Engineer: The site on this Pseudomonas protein, from the nuclear transport factor 2 family, mixes charged side chains with hydrophobic ones. How can an antibody Fv satisfy the charges while covering the greasy parts?

Target: MKTSHPMIAFLLASLLSCSALADDVTRENAALIQNAFNDQRAGQGGIFQLLADDVVWGVAGNSPVSGTYRSREQFMTEAVKPITDQLATPIVPSVRQIVAQGSLVVAYWDGQATAKDGSRYTNSYSWHMQLKNGRITHVTAFLDTWRLVELMN

Starting Fv: VH: EVQLVESGGGLVQPGGSLRLSCAASGFSLSLFGIHWVRQAPGKGLEWVAYIKPSVGYTSYADSVKGRFTISADTSKNTAYLQMNSLRAEDTAVYYCARRGSWLDLKPGSSGNLFFAYWGQGTLVTVSS VL: DIQMTQSPSSLSASVGDRVTITCRASQSISDDLAWYQQKPGKAPKLLIYSASTLQSGVPSRFSGSRSGTDFTLTISSLQPEDFATYYCQQYKSAYRTFGQGTKVEIK

This is the structural model for those sequences.
Amino acid sequence: MKTSHPMIAFLLASLLSCSALADDVTRENAALIQNAFNDQRAGQGGIFQLLADDVVWGVAGNSPVSGTYRSREQFMTEAVKPITDQLATPIVPSVRQIVAQGSLVVAYWDGQATAKDGSRYTNSYSWHMQLKNGRITHVTAFLDTWRLVELMN
Amino acid sequence: EVQLVESGGGLVQPGGSLRLSCAASGFSLSLFGIHWVRQAPGKGLEWVAYIKPSVGYTSYADSVKGRFTISADTSKNTAYLQMNSLRAEDTAVYYCARRGSWLDLKPGSSGNLFFAYWGQGTLVTVSS
Amino acid sequence: DIQMTQSPSSLSASVGDRVTITCRASQSISDDLAWYQQKPGKAPKLLIYSASTLQSGVPSRFSGSRSGTDFTLTISSLQPEDFATYYCQQYKSAYRTFGQGTKVEIK
């Protein structure tokens, strides 16, 4: 019998290659998100630059901006701008934890800013992000919606 | 309907004290802060103080720092302005005011920190 | 601090006249400017926010505009009920400041 189970060897190599590629995708996606948060802290861009044009962004909970946005343009115009219009400074993120599995990355982070009225705005977020080809295609965002209502009212 | 009603104005001697009240209805002080704006006789408008009860934030004009204290009782939906060490130049009509709500703005608006709602005012006279 | 310089301090005009009032900010405030009308013995009333947006219920003869740091309130055809003092106010910063006011008298 020669080493002539090439079908078995090919199947095993293919299975190992798929597993290694999945681990690489997990590490790449986690690094991409962490780097975007680091860029945000440095004032050099941020997480929104990773959004696909047709991203679906869900804001969980019950707030004036809670709901589903179905493009980057809609999300930036109808959710982000109303919030940033109340701020004197950008939101500075502090990442507490990033958890990733394949195309899914979850970021738990705290944000702080100065509101235009001079008061401090703080919140805590859990962003559940689905990535494809280095772009964010779906987000479910959890945050303290009471803090958001206070800021925006 | 949003309403603001000031009370507590009157005549007081220099160095005296007075407490103004601003009773709010149609919205909650747990969601909105209250400003005090005053107007001396024949003069323009001057911002005096601000409270945001939800986060315990207060701020004051330099002209009243250390003498005036703004507070709120959210259970009574009422803001207060405690005025101590009163001076003749504190003579004014005192208005309470609230900002606009972002949710009520027309599309394209950049902010809501203007004063959309005003009370009728209460007169404070500091006379030697 | 952002100072608001308002002019003129007073003016007299006839019913039907076009009236302009100007306000200049000491630095850029973008469109974060409001206009108020105040009649004698009454509280100020918001007319315009975001430099040019009319508050609900304000007659269309009122308009606002911006050119850089210069802001203008225009009354296209003055009416008898427009006798009042007008104030601009910046809200770019947390320390809001008002212009000195313009008293409009009807001849």

Analyst: Every structure and binding outcome here comes from computation, not experiment. Numbering runs sequentially along each chain. Initially, heavy-chain Y50 and K52 hold the target's loop residue D117 by a hydrogen bond and a salt bridge, while other binder residues reach its W146, M152 and N153.

Engineer: Heavy-chain L31 rests on the target's W146, and heavy-chain S110 grazes D85 and K116. Is binding preserved, improved or reduced following L31I with S110K?

Analyst: Preserved, by prediction, so the working design stays. I31 adds contact with V149 and N153, K110 remains peripheral, and heavy-chain R99 and S101 gain hydrogen bonds. These extra contacts bring no clear benefit.

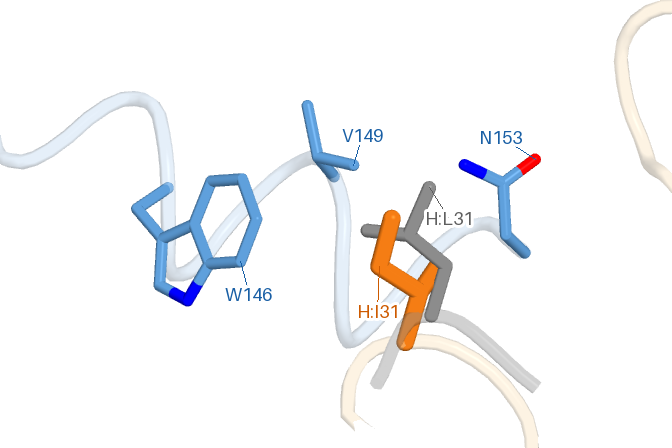
Heavy-chain L31I beside target W146, V149 and N153, with the old side chain gray, the new one orange and target residues blue. Dashes in these pictures mark polar contacts in a single prediction; the text follows the consensus of the predictions, so the two can differ.

Engineer: Heavy-chain Y57 lies against the target's G118 and S119, and light-chain A94 against D117. Would Y57F with A94G bind more weakly or more strongly?

Analyst: Probably neither; the predictions are roughly equal, and we keep neither substitution. F57 covers the same residues, suggesting the hydroxyl is dispensable. G94 leaves D117 and only brushes K116.

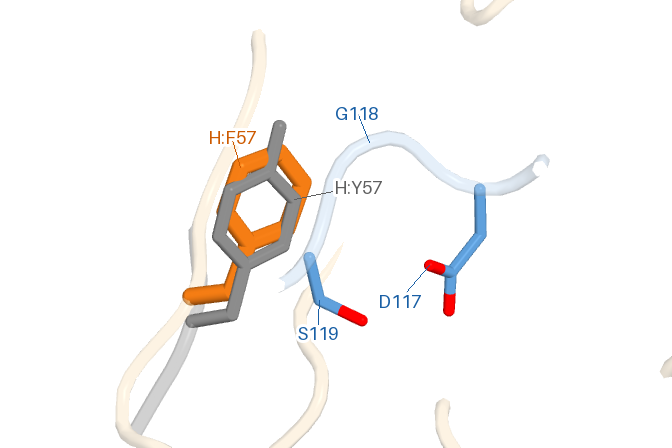
Heavy-chain Y57F with target D117, G118 and S119.

Engineer: Heavy-chain G56 has no stable target contact, while heavy-chain W102 sits on P82 and M152. How do G56S and W102F affect recognition?

Analyst: Predicted recognition improves, and this becomes the working design. F102 also reaches the target's P64, S56 still makes no lasting contact, and heavy-chain R99 gains a hydrogen bond to the L151 backbone. The smaller ring may fit better among the prolines and methionine, though either substitution could be responsible.

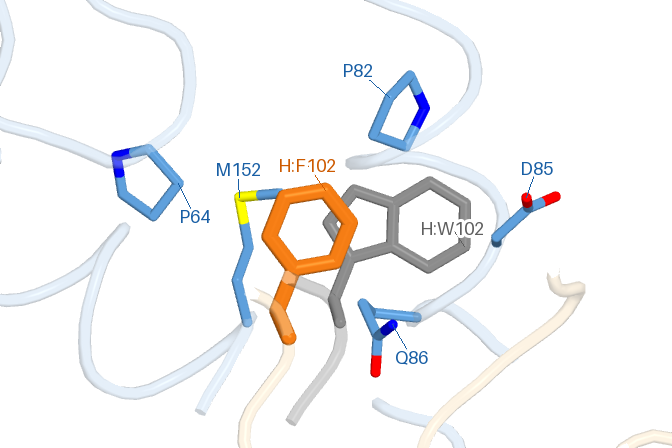
Heavy-chain W102F with target P64, P82, D85, Q86 and M152.

Engineer: Back to heavy-chain L31, on the target's W146. How would L31Y change engagement?

Analyst: It greatly weakens predicted engagement, so leucine stays. No reliable bound arrangement emerges. A rigid ring with a polar tip may suit this spot poorly, but there are no contacts to confirm that.

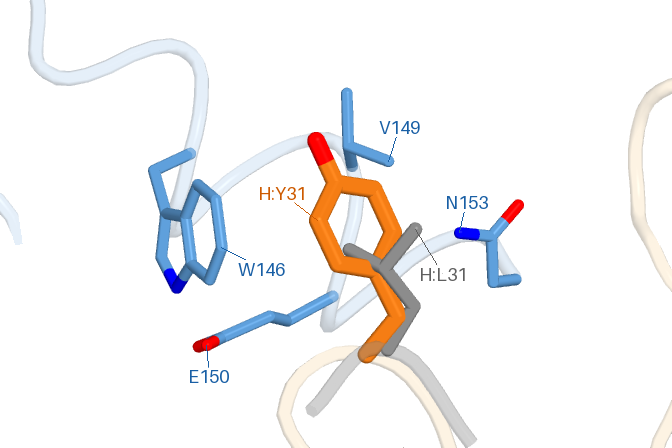
Heavy-chain L31Y with target W146, V149, E150 and N153.

Engineer: Rate heavy-chain Y57I, replacing the ring over the target's G118 and S119, as positive, negative or null for affinity.

Analyst: Strongly negative in the prediction, and discarded. The complex has no dependable placement. Since phenylalanine is tolerated, I infer that a flat ring lies along this exposed stretch of strand better than a branched chain.

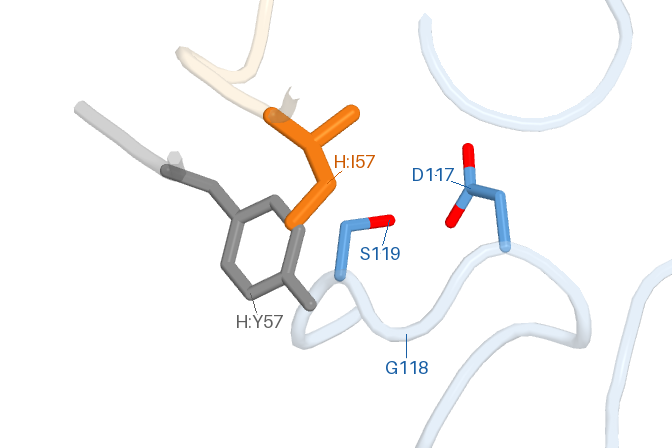
Heavy-chain Y57I with target D117, G118 and S119.

Engineer: Heavy-chain F32 touches the target's N153, and heavy-chain Y57 still covers G118 and S119. What happens to binding with F32Y and Y57E?

Analyst: Predicted binding is sharply reduced, with no trustworthy pose, so both are dropped. Glutamate removes the ring and puts negative charge near the target's D117, which could be enough. F32Y cannot be judged separately.

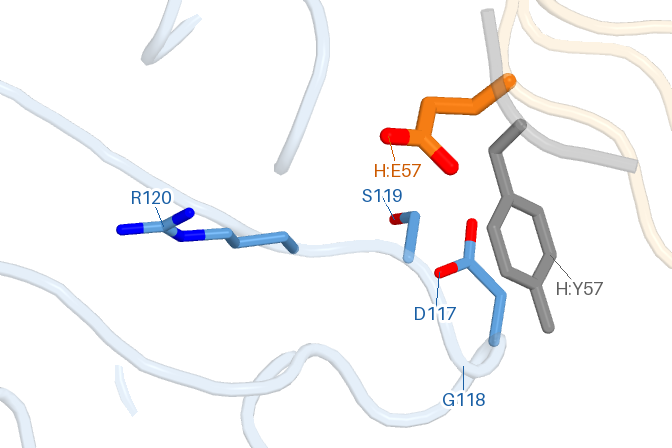
Heavy-chain Y57E with target D117, G118, S119 and R120.

Engineer: Heavy-chain R99 hydrogen-bonds to the backbone of the target's E150, L151 and N153, and light-chain R96 skims D117. Is R99E with R96M weaker or stronger?

Analyst: Much weaker, the prediction says, and both arginines stay. The binder finds no convincing position. Glutamate cannot donate hydrogen bonds to backbone carbonyls, and losing positive charge near D117 may add to the cost.

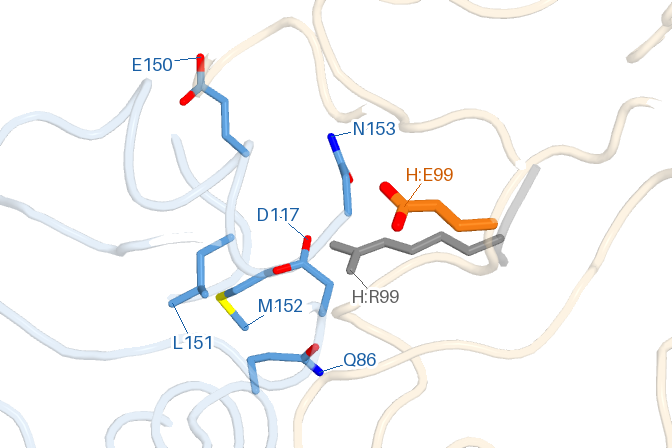
Heavy-chain R99E laid onto the earlier design's pose, with target Q86, D117, E150, L151, M152 and N153.

Engineer: Take heavy-chain L31W and S110N, where leucine meets the target's W146 and serine lightly touches D85 and K116. What is the effect on recognition?

Analyst: Modelled recognition suffers, so neither is kept. Yet W31 contacts W146 and V149, and N110 hydrogen-bonds to K81. The contacts don't explain the loss. This pair also retains a pose where L31Y does not, so size alone cannot explain position 31.

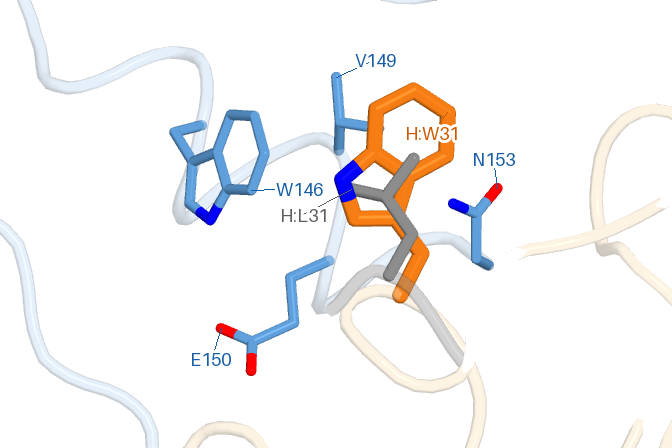
Heavy-chain L31W with target W146, V149, E150 and N153.

Engineer: Heavy-chain S54 now only grazes the target's E150, while heavy-chain R99 holds the backbone nearby. How would S54V with R99K change engagement?

Analyst: It weakens predicted engagement, and the working design stands. V54 settles against E150, but K99 keeps only the backbone bond to N153. Lysine preserves the charge yet probably cannot span several carbonyls as arginine does. Valine beside an acid may also cost something.

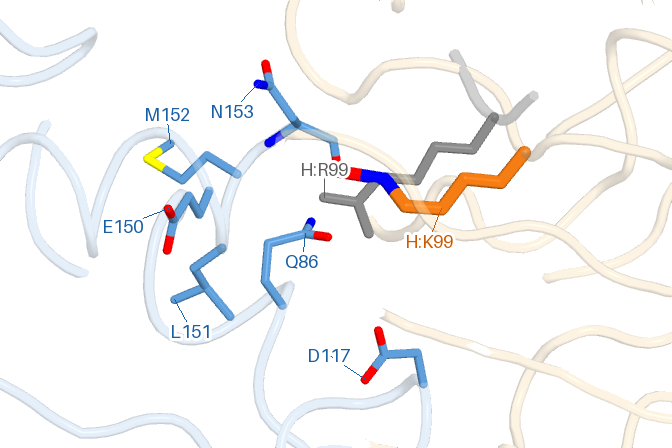
Heavy-chain R99K with target Q86, D117, E150, L151, M152 and N153.

Engineer: Rate heavy-chain R99D alone for affinity. It replaces the arginine bonded to the backbone of the target's E150, L151 and N153.

Analyst: Predicted to be strongly negative, and not kept. No credible complex forms. This isolates position 99: a short acid probably lacks both the reach and the donors that the target's chain end needs.

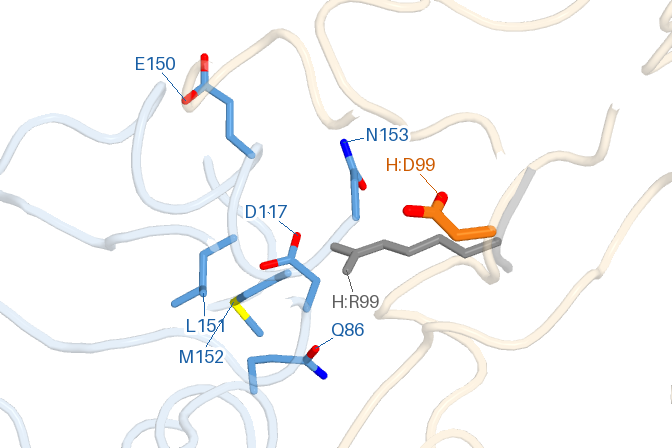
Heavy-chain R99D laid onto the earlier design's pose, with target Q86, D117, E150, L151, M152 and N153.

Engineer: Heavy-chain Y50 hydrogen-bonds to the target's D117, and heavy-chain L31 leans on W146. Do L31Q and Y50H preserve, improve or reduce binding?

Analyst: They reduce predicted binding, so both are set aside. Q31 still touches W146. H50 touches D117 without the hydrogen bond, although heavy-chain R99 gains a salt bridge there. The lost bond or the added polarity beside tryptophan could account for the drop.

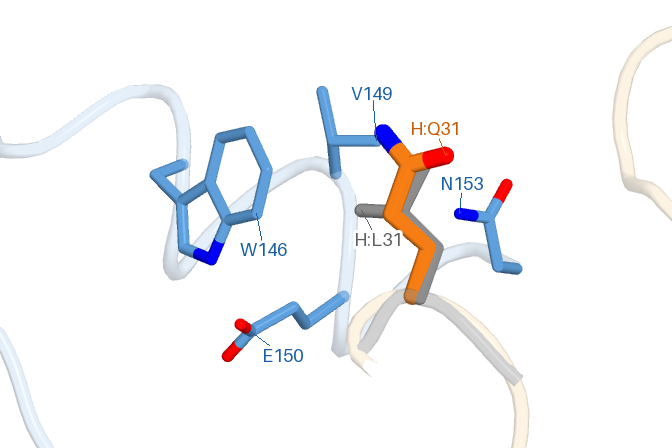
Heavy-chain L31Q with target W146, V149, E150 and N153.

Engineer: Heavy-chain F102 sits among the target's P64, P82 and M152. Would F102V bind more weakly or more strongly?

Analyst: Far more weakly, by prediction, so phenylalanine remains. The pose becomes uncertain. Valine is hydrophobic but probably too short to span a patch that both aromatic residues can cover.

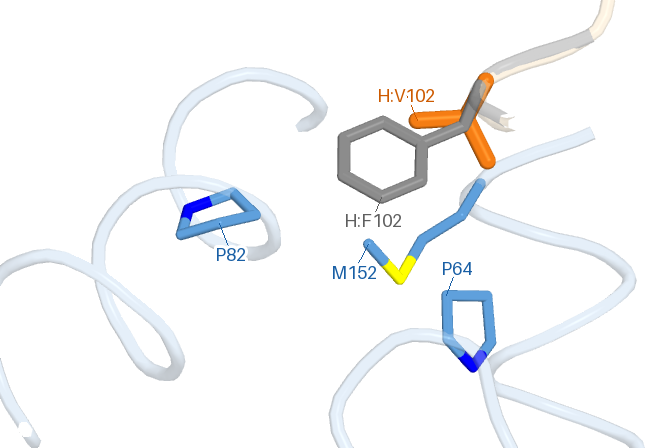
Heavy-chain F102V with target P64, P82 and M152.

Engineer: Light-chain D32 makes only glancing contact with the target's K116. What does D32F do to recognition?

Analyst: Predicted recognition improves, and F32 joins the working design. The ring lies against D85 and K116. Heavy-chain G111 gains a backbone hydrogen bond to D85, heavy-chain N112 trades its N153 bond for one to Q86, and light-chain A94 bonds backbone to backbone with K116. Covering the lysine's hydrocarbon stem and removing an acid near D85 may both help.

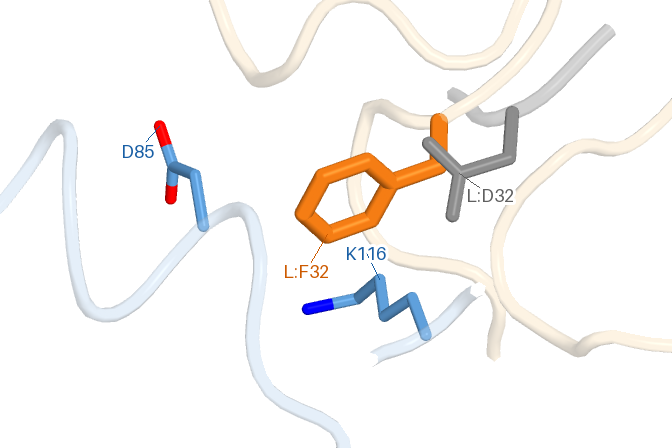
Light-chain D32F with target D85 and K116.

Engineer: Light-chain K92 contacts the target's K116, while light-chain A94 holds that backbone and touches D117. How would K92Y with A94K change engagement?

Analyst: It strengthens predicted engagement, and both are carried forward. Y92 lies against K116, plausibly easing repulsion between lysines. K94 keeps the backbone bond and extends across D117 and G118, bringing positive charge near the acid, though without a salt bridge. Their contributions cannot be separated.

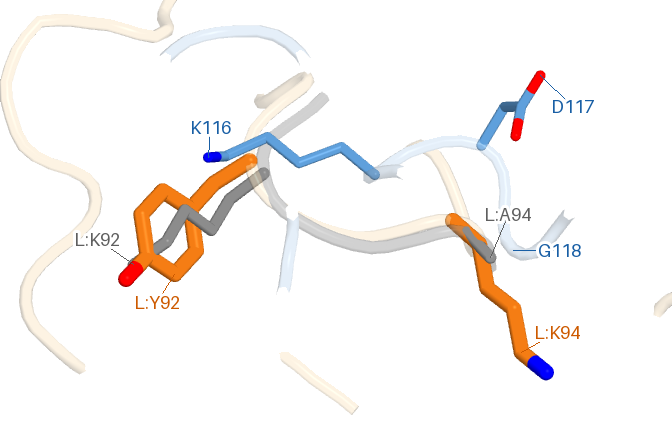
Light-chain A94K and K92Y with target K116, D117 and G118.

Engineer: Which design comes out best overall?

Analyst: The one with heavy-chain G56S and W102F plus light-chain D32F, K92Y and A94K. It is predicted to bind far better than the start, with moderate confidence in the interface.

Final Fv: VH: EVQLVESGGGLVQPGGSLRLSCAASGFSLSLFGIHWVRQAPGKGLEWVAYIKPSVSYTSYADSVKGRFTISADTSKNTAYLQMNSLRAEDTAVYYCARRGSFLDLKPGSSGNLFFAYWGQGTLVTVSS VL: DIQMTQSPSSLSASVGDRVTITCRASQSISDFLAWYQQKPGKAPKLLIYSASTLQSGVPSRFSGSRSGTDFTLTISSLQPEDFATYYCQQYYSKYRTFGQGTKVEIK

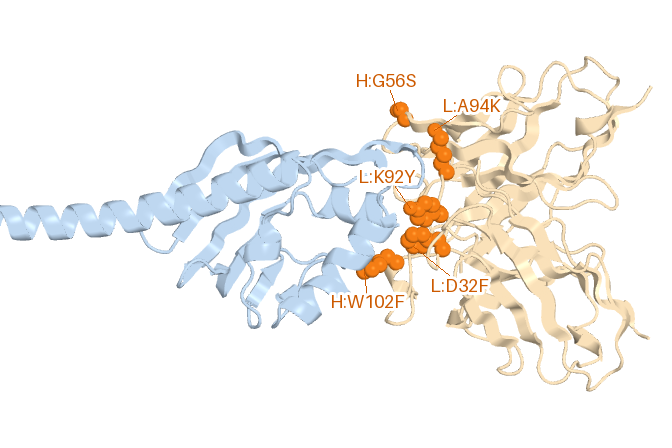
The final complex, with the target pale blue, the binder pale orange and side chains that differ from the start as orange spheres.

Engineer: So what does this target want from a binder?

Analyst: The predictions favor arginine at heavy-chain 99, donating hydrogen bonds to the backbone around the target's N153, and aromatic rings at heavy-chain 102 against M152 and heavy-chain 57 over G118 and S119. Heavy-chain 31 suits leucine or isoleucine beside W146. Around D117, they favor keeping heavy-chain Y50 and K52 as polar partners. Around K116, they favor phenylalanine at light-chain 32 and, as a pair, light-chain Y92 and K94.

On the heavy chain, they argue against acids at 99, branched aliphatic replacements for the rings at 57 and 102, and tyrosine at 31. Glutamate at 57, lysine at 99, histidine at 50, and tryptophan or glutamine at 31 also look unfavorable, though each appears only alongside another substitution.